The site on this Lsr2 family protein poses a problem of mixed chemistry. Its strands and helix present aromatic and aliphatic side chains bordered by acidic loops and a few lysines, so a binder must cover a greasy surface while accommodating the charges around it. The starting design is an 85-residue minibinder with two helices.

Target sequence: MAQKVKIILVDDLDEGVADETVRFALDGVSYEMDLSSGNAAKLRSALEPFIAKARKTSSGRPARGRGATARNQDSAKIRQWAREHGYTVNSRGRIQAEIQEAYQKANA

Starting binder: MSDEEMVRAIAAREMRALDRLSAEIIDDAKREAAAASGGGGGSSSAKESVRRTTKTVNAAREILYEFIYLAARKVVERLRRRRNS

Modelled complex:
Amino acid sequence: MAQKVKIILVDDLDEGVADETVRFALDGVSYEMDLSSGNAAKLRSALEPFIAKARKTSSGRPARGRGATARNQDSAKIRQWAREHGYTVNSRGRIQAEIQEAYQKANA
Amino acid sequence: MSDEEMVRAIAAREMRALDRLSAEIIDDAKREAAAASGGGGGSSSAKESVRRTTKTVNAAREILYEFIYLAARKVVERLRRRRNS
């Protein structure tokens, strides 16, 4: 049974309709904001000069090339795809290799 | 302490962190320009690079202040919801 849930995200900047949730952290504090596509792009563009100059997060958890692809993946998209195709998917933790392979085959 | 005061305190802390990052980036650009101009010529290109970096960072910082302030409001709102539930 497909569950119909309508979540109306309100843009945190101007209280209009938000299209996505953006997460960022500053000085060790994590923030989460619901933003329209335009405001999300504004935030990302404003962050880019800082990201370009920043040292990567090397405090024990850097992205380590292809072997650490779990950090580079759009796991939310894979989970959503799997749910649409009848797979049982945990809401937390690792995506099963079987599901990842099926996703890759269907979307190659 | 009122919610508004808490929002301002959180935002001010994060804005100061952003100011430190901004100054660090600008200072790095100035050090690079000083090293490049040690040859005695072509310093106008190095000064232009510093000016462009400063302008970009300061413009970005002002935009980020808005997002930081609103993010702090979300944190305070979440704390209030936990008390009421």

All structures and effects on binding described here are computed by a prediction model, and none is measured in a laboratory. Each variant applies its edits to the running best binder.

## Variant 1: I10T, A60D, F67H

With I10T, A60D and F67H, predicted affinity decreases relative to the start. No reliable pose emerges. Binder Phe67 originally sits among target Leu13, Met33, Leu35, Lys42 and Leu43, while binder Ala60 meets target Ala46 and binder Ile10 grazes target Tyr31. Polar replacements plausibly suit these surfaces poorly, though their effects cannot be separated.

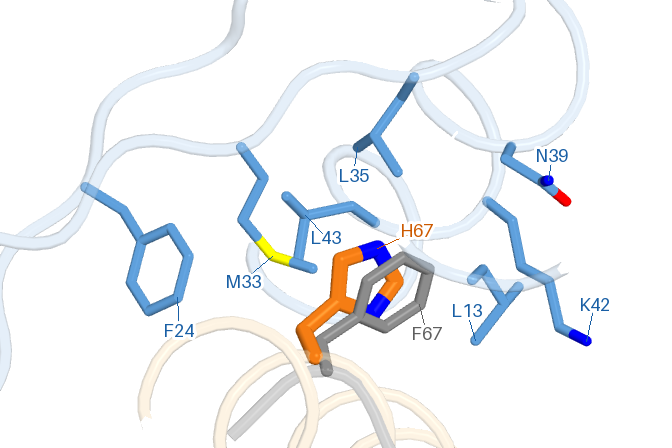
F67H laid onto the earlier pose, with the old side chain gray, the new one orange and target residues, including Met33 and Leu43, blue. These views use one predicted model apiece and draw its polar contacts as dashes; the text goes by what most predictions agree on, which may be fewer bonds.

## Variant 2: L70K

L70K comes out ahead in the prediction and becomes the running best. On the second helix, lysine keeps leucine's contact with target Leu13, and binder Lys74 gains a hydrogen bond to the backbone of target Glu32. Lysine may fit because its hydrocarbon stem can pack while its charge complements an acidic neighborhood.

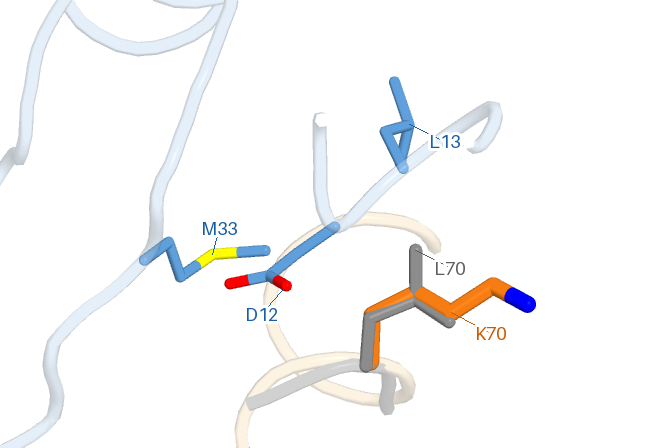
L70K beside target Asp12, Leu13 and Met33.

## Variant 3: L21I, I25D, F67W

Combining L21I, I25D and F67W decreases predicted affinity sharply. The binder can no longer be placed with confidence. Its Leu21 and Ile25 normally cover target Phe50, where aspartate would be costly to bury, and tryptophan may be too bulky at binder position 67.

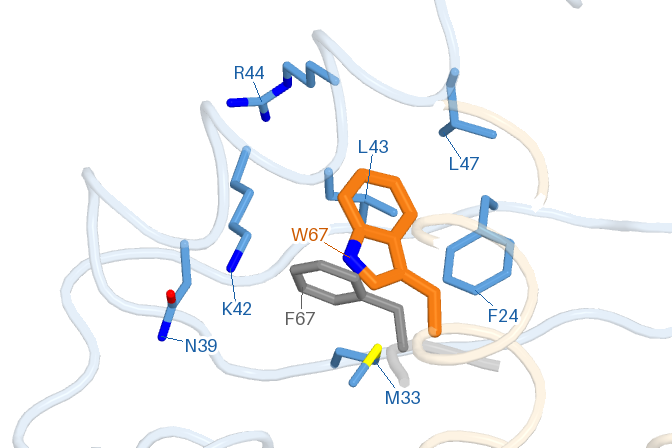
F67W laid onto the earlier pose, among target Phe24, Met33, Leu43 and Leu47.

## Variant 4: V75K

V75K leaves predicted affinity about the same and is not kept. Like valine, lysine rests against target Tyr31 from late in the second helix. Contacts elsewhere shift in both directions, with no evident net benefit.

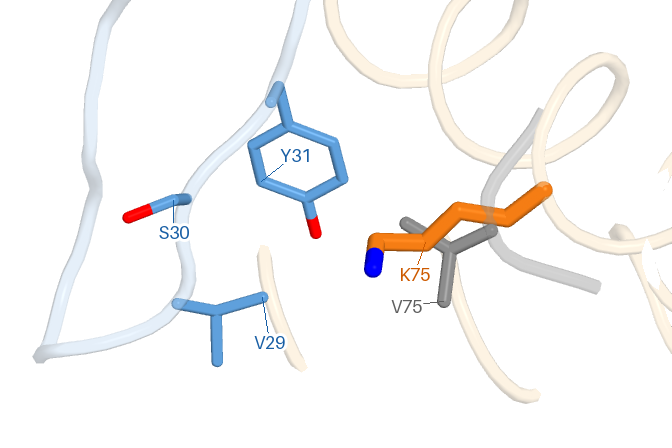
V75K beside target Val29, Ser30 and Tyr31.

## Variant 5: L21M

L21M comes out level in the prediction, so the running best stands. Both side chains reach target Phe50 from the first helix, suggesting that either hydrophobic shape covers the ring adequately.

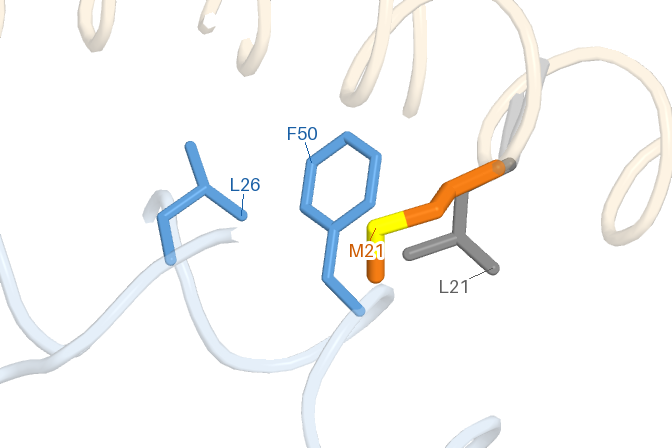
L21M near target Leu26 and Phe50.

## Variant 6: E14S, L21M

Predicted affinity increases with E14S and L21M, and both are carried forward. Binder Met21 stays on target Phe50. Serine preserves glutamate's packing against target Leu26 and Tyr31 and its hydrogen bond to that tyrosine, while removing a negative charge near target Asp27. Since L21M alone makes little difference, relief of this repulsion is the likely explanation.

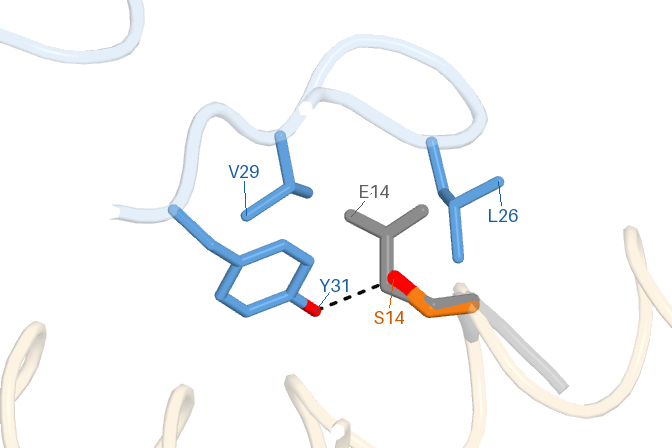
E14S near target Leu26, Val29 and Tyr31, with the old binder laid onto the new pose.

## Variant 7: S14E, A23D, K70V

The variant carrying S14E, A23D and K70V comes out behind in the prediction. Glutamate again approaches target Asp27, while binder position 23 has no stable contact. Binder Val70 touches target Asp12 and Met33 as well as Leu13, but lacks lysine's charge. Every edit makes the binder more negative, which may be unwelcome near the target's acids.

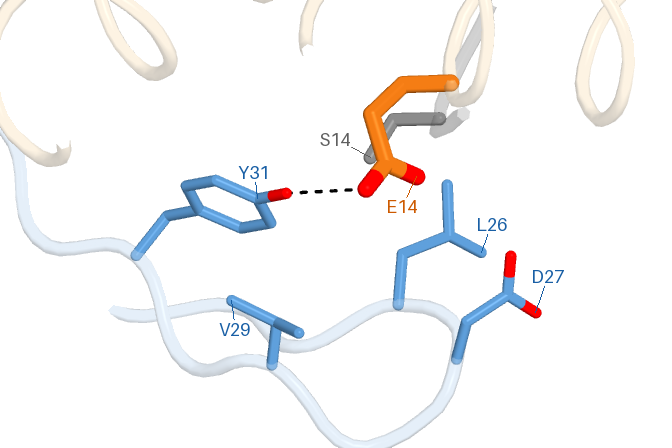
S14E beside target Leu26, Asp27 and Tyr31.

## Variant 8: I10L, R13G, F67S, K74R

Together, I10L, R13G, F67S and K74R decrease predicted affinity. Binder Ser67 retains only target Met33 from phenylalanine's partners, and glycine gives up a salt bridge and backbone hydrogen bond to target Asp27. Binder Arg74 pairs with target Asp12 but loses Asp34, and binder position 10 shifts from target Tyr31 to Val29. Lost packing and lost charge pairing could both contribute.

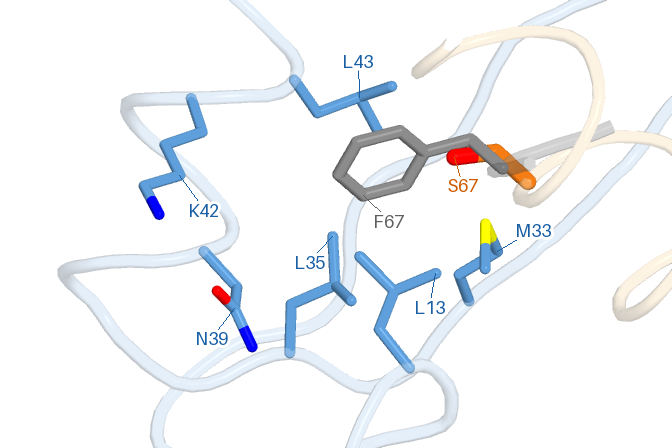
F67S among target Leu13, Met33, Leu35 and Leu43.

## Variant 9: G38S

Predicted affinity is essentially unchanged by G38S, which is not retained. At this end of the first helix, neither glycine nor serine makes lasting contact with the target.

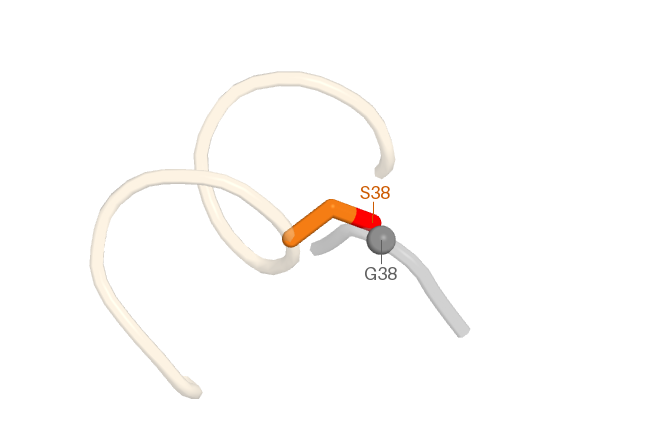
G38S, with no target residue close enough to draw.

## Variant 10: S14D

S14D falls behind the running best in the prediction. Aspartate keeps serine's contacts with target Leu26 and Tyr31 and even adds a hydrogen bond to the backbone of target Asp27. As with glutamate, the cost of an acid beside that acidic loop probably outweighs the bonds it makes.

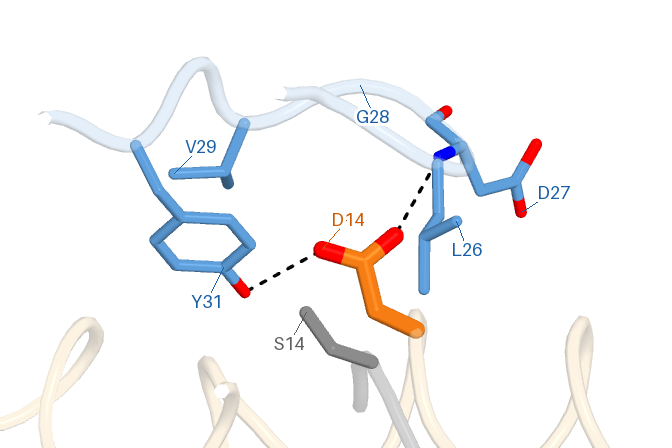
S14D beside target Leu26, Asp27 and Tyr31.

## Variant 11: M21L, G42S

M21L with G42S makes no appreciable difference to predicted affinity, and neither is kept. Leucine takes over methionine's contact with target Phe50, again suggesting that the two are interchangeable. Binder position 42 lies in the connecting loop and has no steady partner on the target.

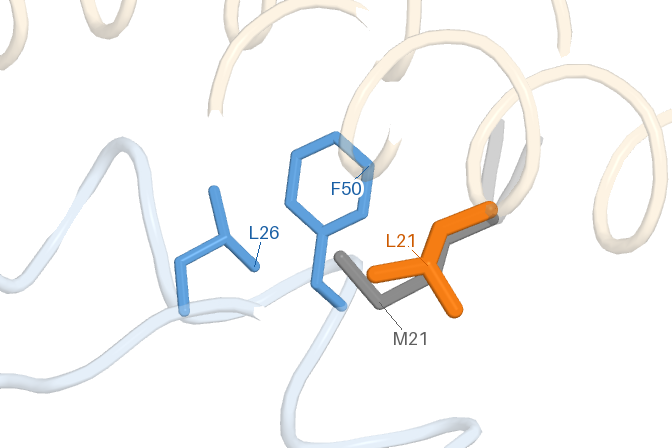
M21L near target Leu26 and Phe50.

## Variant 12: K47E, E66A, V75K, L79E

The set K47E, E66A, V75K and L79E comes out ahead in the prediction and joins the running best. Binder Lys75 keeps valine's contact with target Tyr31, reaches target Val29 and hydrogen bonds to the backbone of target Ser30. E66A gives up most of its contact with target Leu13 but removes an acid near that acidic loop. Binder positions 47 and 79 make no persistent contact. V75K alone is neutral on an earlier design, so the gain may depend on context or on the other edits.

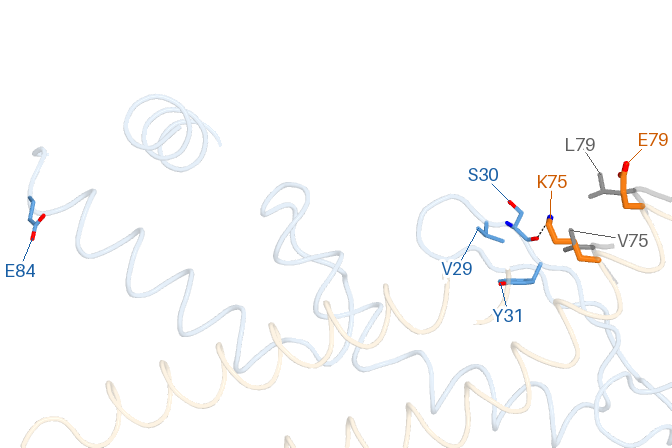
V75K and L79E with target Val29, Ser30, Tyr31 and Glu84.

## Variant 13: S14E, A66E, K70L, K75V

S14E, A66E, K70L and K75V restore starting residues, and predicted affinity decreases greatly. Binder Glu14 again sits near target Asp27, which loses its backbone hydrogen bond to binder Arg13 and its salt bridge to binder Arg20. Valine also forfeits the bond to target Ser30. Adding acids while removing lysines appears to undo the charge match.

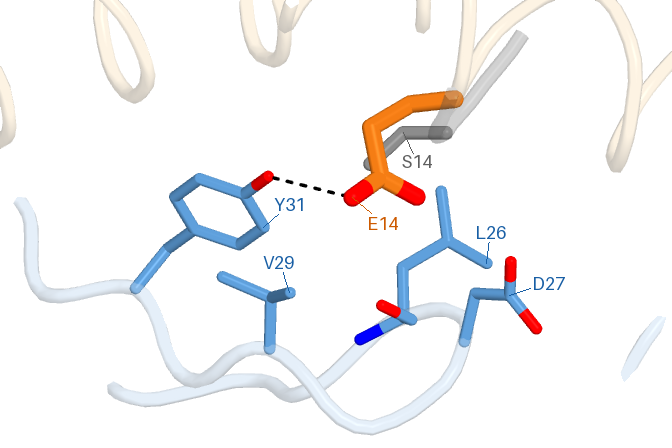
S14E near target Asp27, Val29 and Tyr31.

## Variant 14: R13L, D28E, F67L, A71V

With R13L, D28E, F67L and A71V, the design comes out far behind in the prediction. Its pose is too uncertain to interpret. In the running best, binder Arg13 and Asp28 pair with target Asp27 and Lys53 respectively, and binder Ala71 lies against target Tyr31 and Met33. A lost salt bridge, crowding by valine or removal of the binder's Phe67 ring could each be responsible.

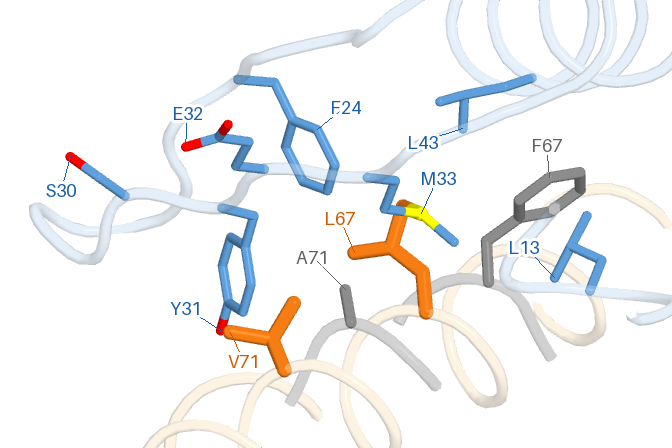
F67L and A71V among target Leu13, Tyr31, Met33 and Leu43.

## Variant 15: A9M, S37V, S85Q

A9M, S37V and S85Q increase predicted affinity, and all are carried forward. The first two lie in the first helix and the last at the C-terminus. None steadily touches the target before or after, and binder Ile25 loses its contact with target Pro49, so the contacts do not explain the gain.

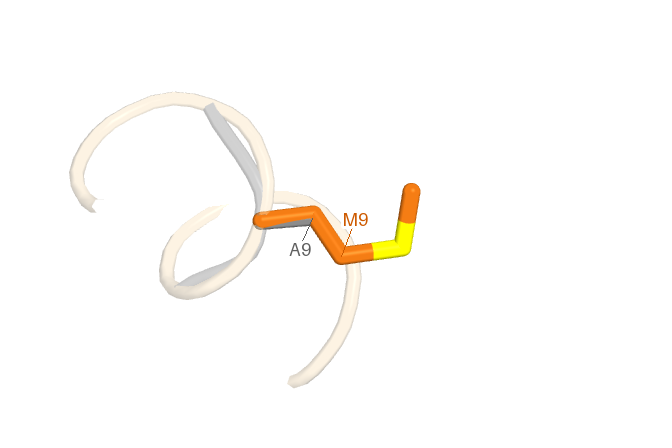
A9M, with no target residue near enough to show.

## Variant 16: A11K, L18E, K74L

A large decrease in predicted affinity follows A11K, L18E and K74L. Binder Glu18 loses target Leu26 and places a charge against target Phe50. Binder Leu74 still touches target Asp12 but cannot form lysine's salt bridges to it and target Asp34, and binder Arg78 loses its pairing with target Glu32. Binder position 11 loses only a glancing contact. The combination apparently puts charge on a greasy surface and grease on a charged one.

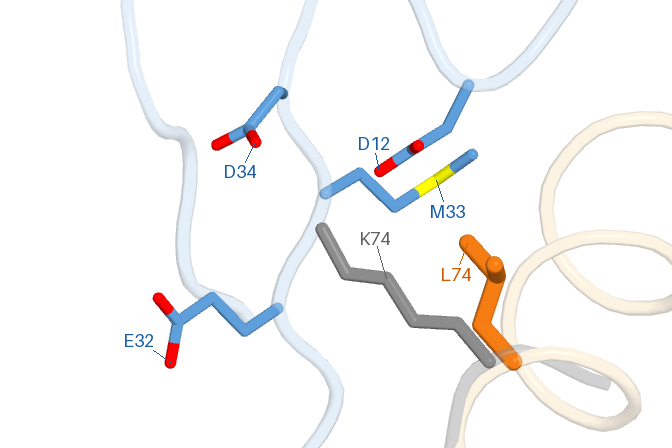
K74L beside target Asp12, Glu32, Met33 and Asp34.

## Variant 17: L18I, M21Q

L18I paired with M21Q comes out behind in the prediction. Isoleucine still meets target Leu26 and Phe50, and glutamine still meets that phenylalanine. With the partners unchanged, the cause may be glutamine's polarity or isoleucine's different branching.

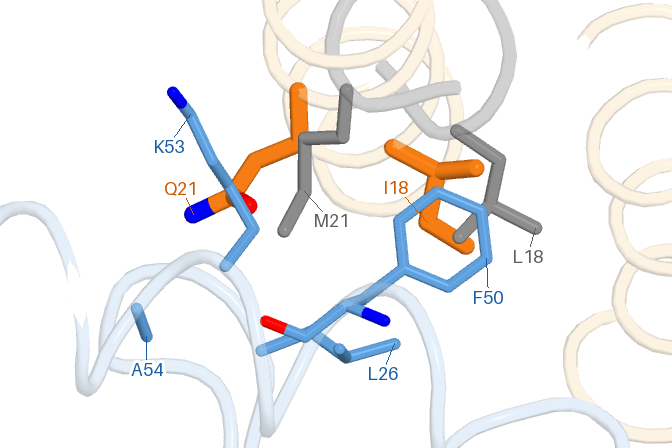
L18I and M21Q near target Leu26, Phe50 and Lys53.

## Variant 18: S14Y

Under S14Y, predicted affinity decreases steeply. Tyrosine adds contacts with target Phe24 and Ala25 but loses serine's hydrogen bond to target Tyr31. Binder Arg13 loses its salt bridge to target Asp27, and binder Lys75 its bond to target Ser30. The large ring seems to disturb these polar interactions.

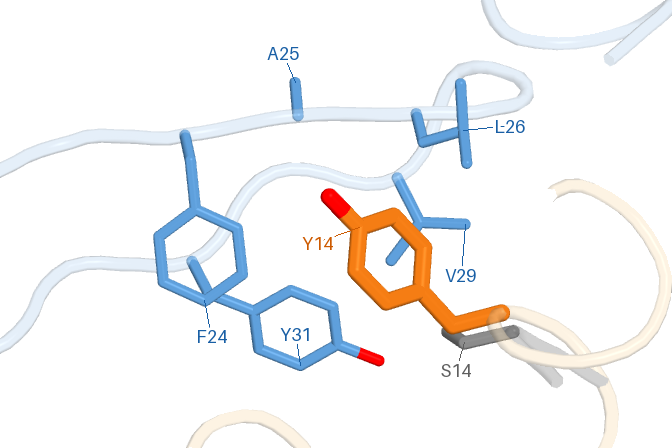
S14Y among target Phe24, Ala25, Leu26 and Tyr31, with the old binder laid onto the new pose.

## What the target asks of a binder

The overall best is variant 15, which comes out far ahead of the start in the prediction and has a confidently modelled interface. It carries A9M, E14S, L21M, S37V, K47E, E66A, L70K, V75K, L79E and S85Q.

Final binder: MSDEEMVRMIAARSMRALDRMSAEIIDDAKREAAAAVGGGGGSSSAEESVRRTTKTVNAAREILYAFIYKAARKKVERERRRRNQ

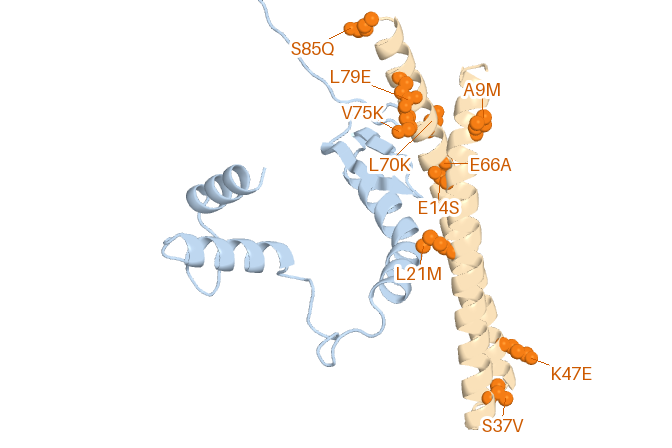
The final complex, with the target pale blue, the binder pale orange and side chains that differ from the start as orange spheres.

The predictions favor a hydrophobic center. Binder Phe67 sits among target Leu13, Met33, Leu35 and Leu43, flanked by the binder's small Ala60 and Ala71. Every variant replacing that phenylalanine falls behind, although none changes it alone. Binder Leu18, Met21, Ile25, Val57 and Leu64 surround target Phe50, and leucine serves equally well at position 21.

Around this center, the predictions favor complementary charge. Binder Arg13 and Arg20 pair with target Asp27, binder Lys74 with target Asp12 and Asp34, binder Arg78 with target Glu32, and binder Asp28 with target Lys53. Lysine is favored at binder position 70 and accommodated at 75. Binder position 14 does best with serine, a small, neutral hydrogen bond partner for target Tyr31. The predictions argue against acids or a bulky ring there and, less directly, against polar residues in the hydrophobic center or removing basic residues that face the acidic rim.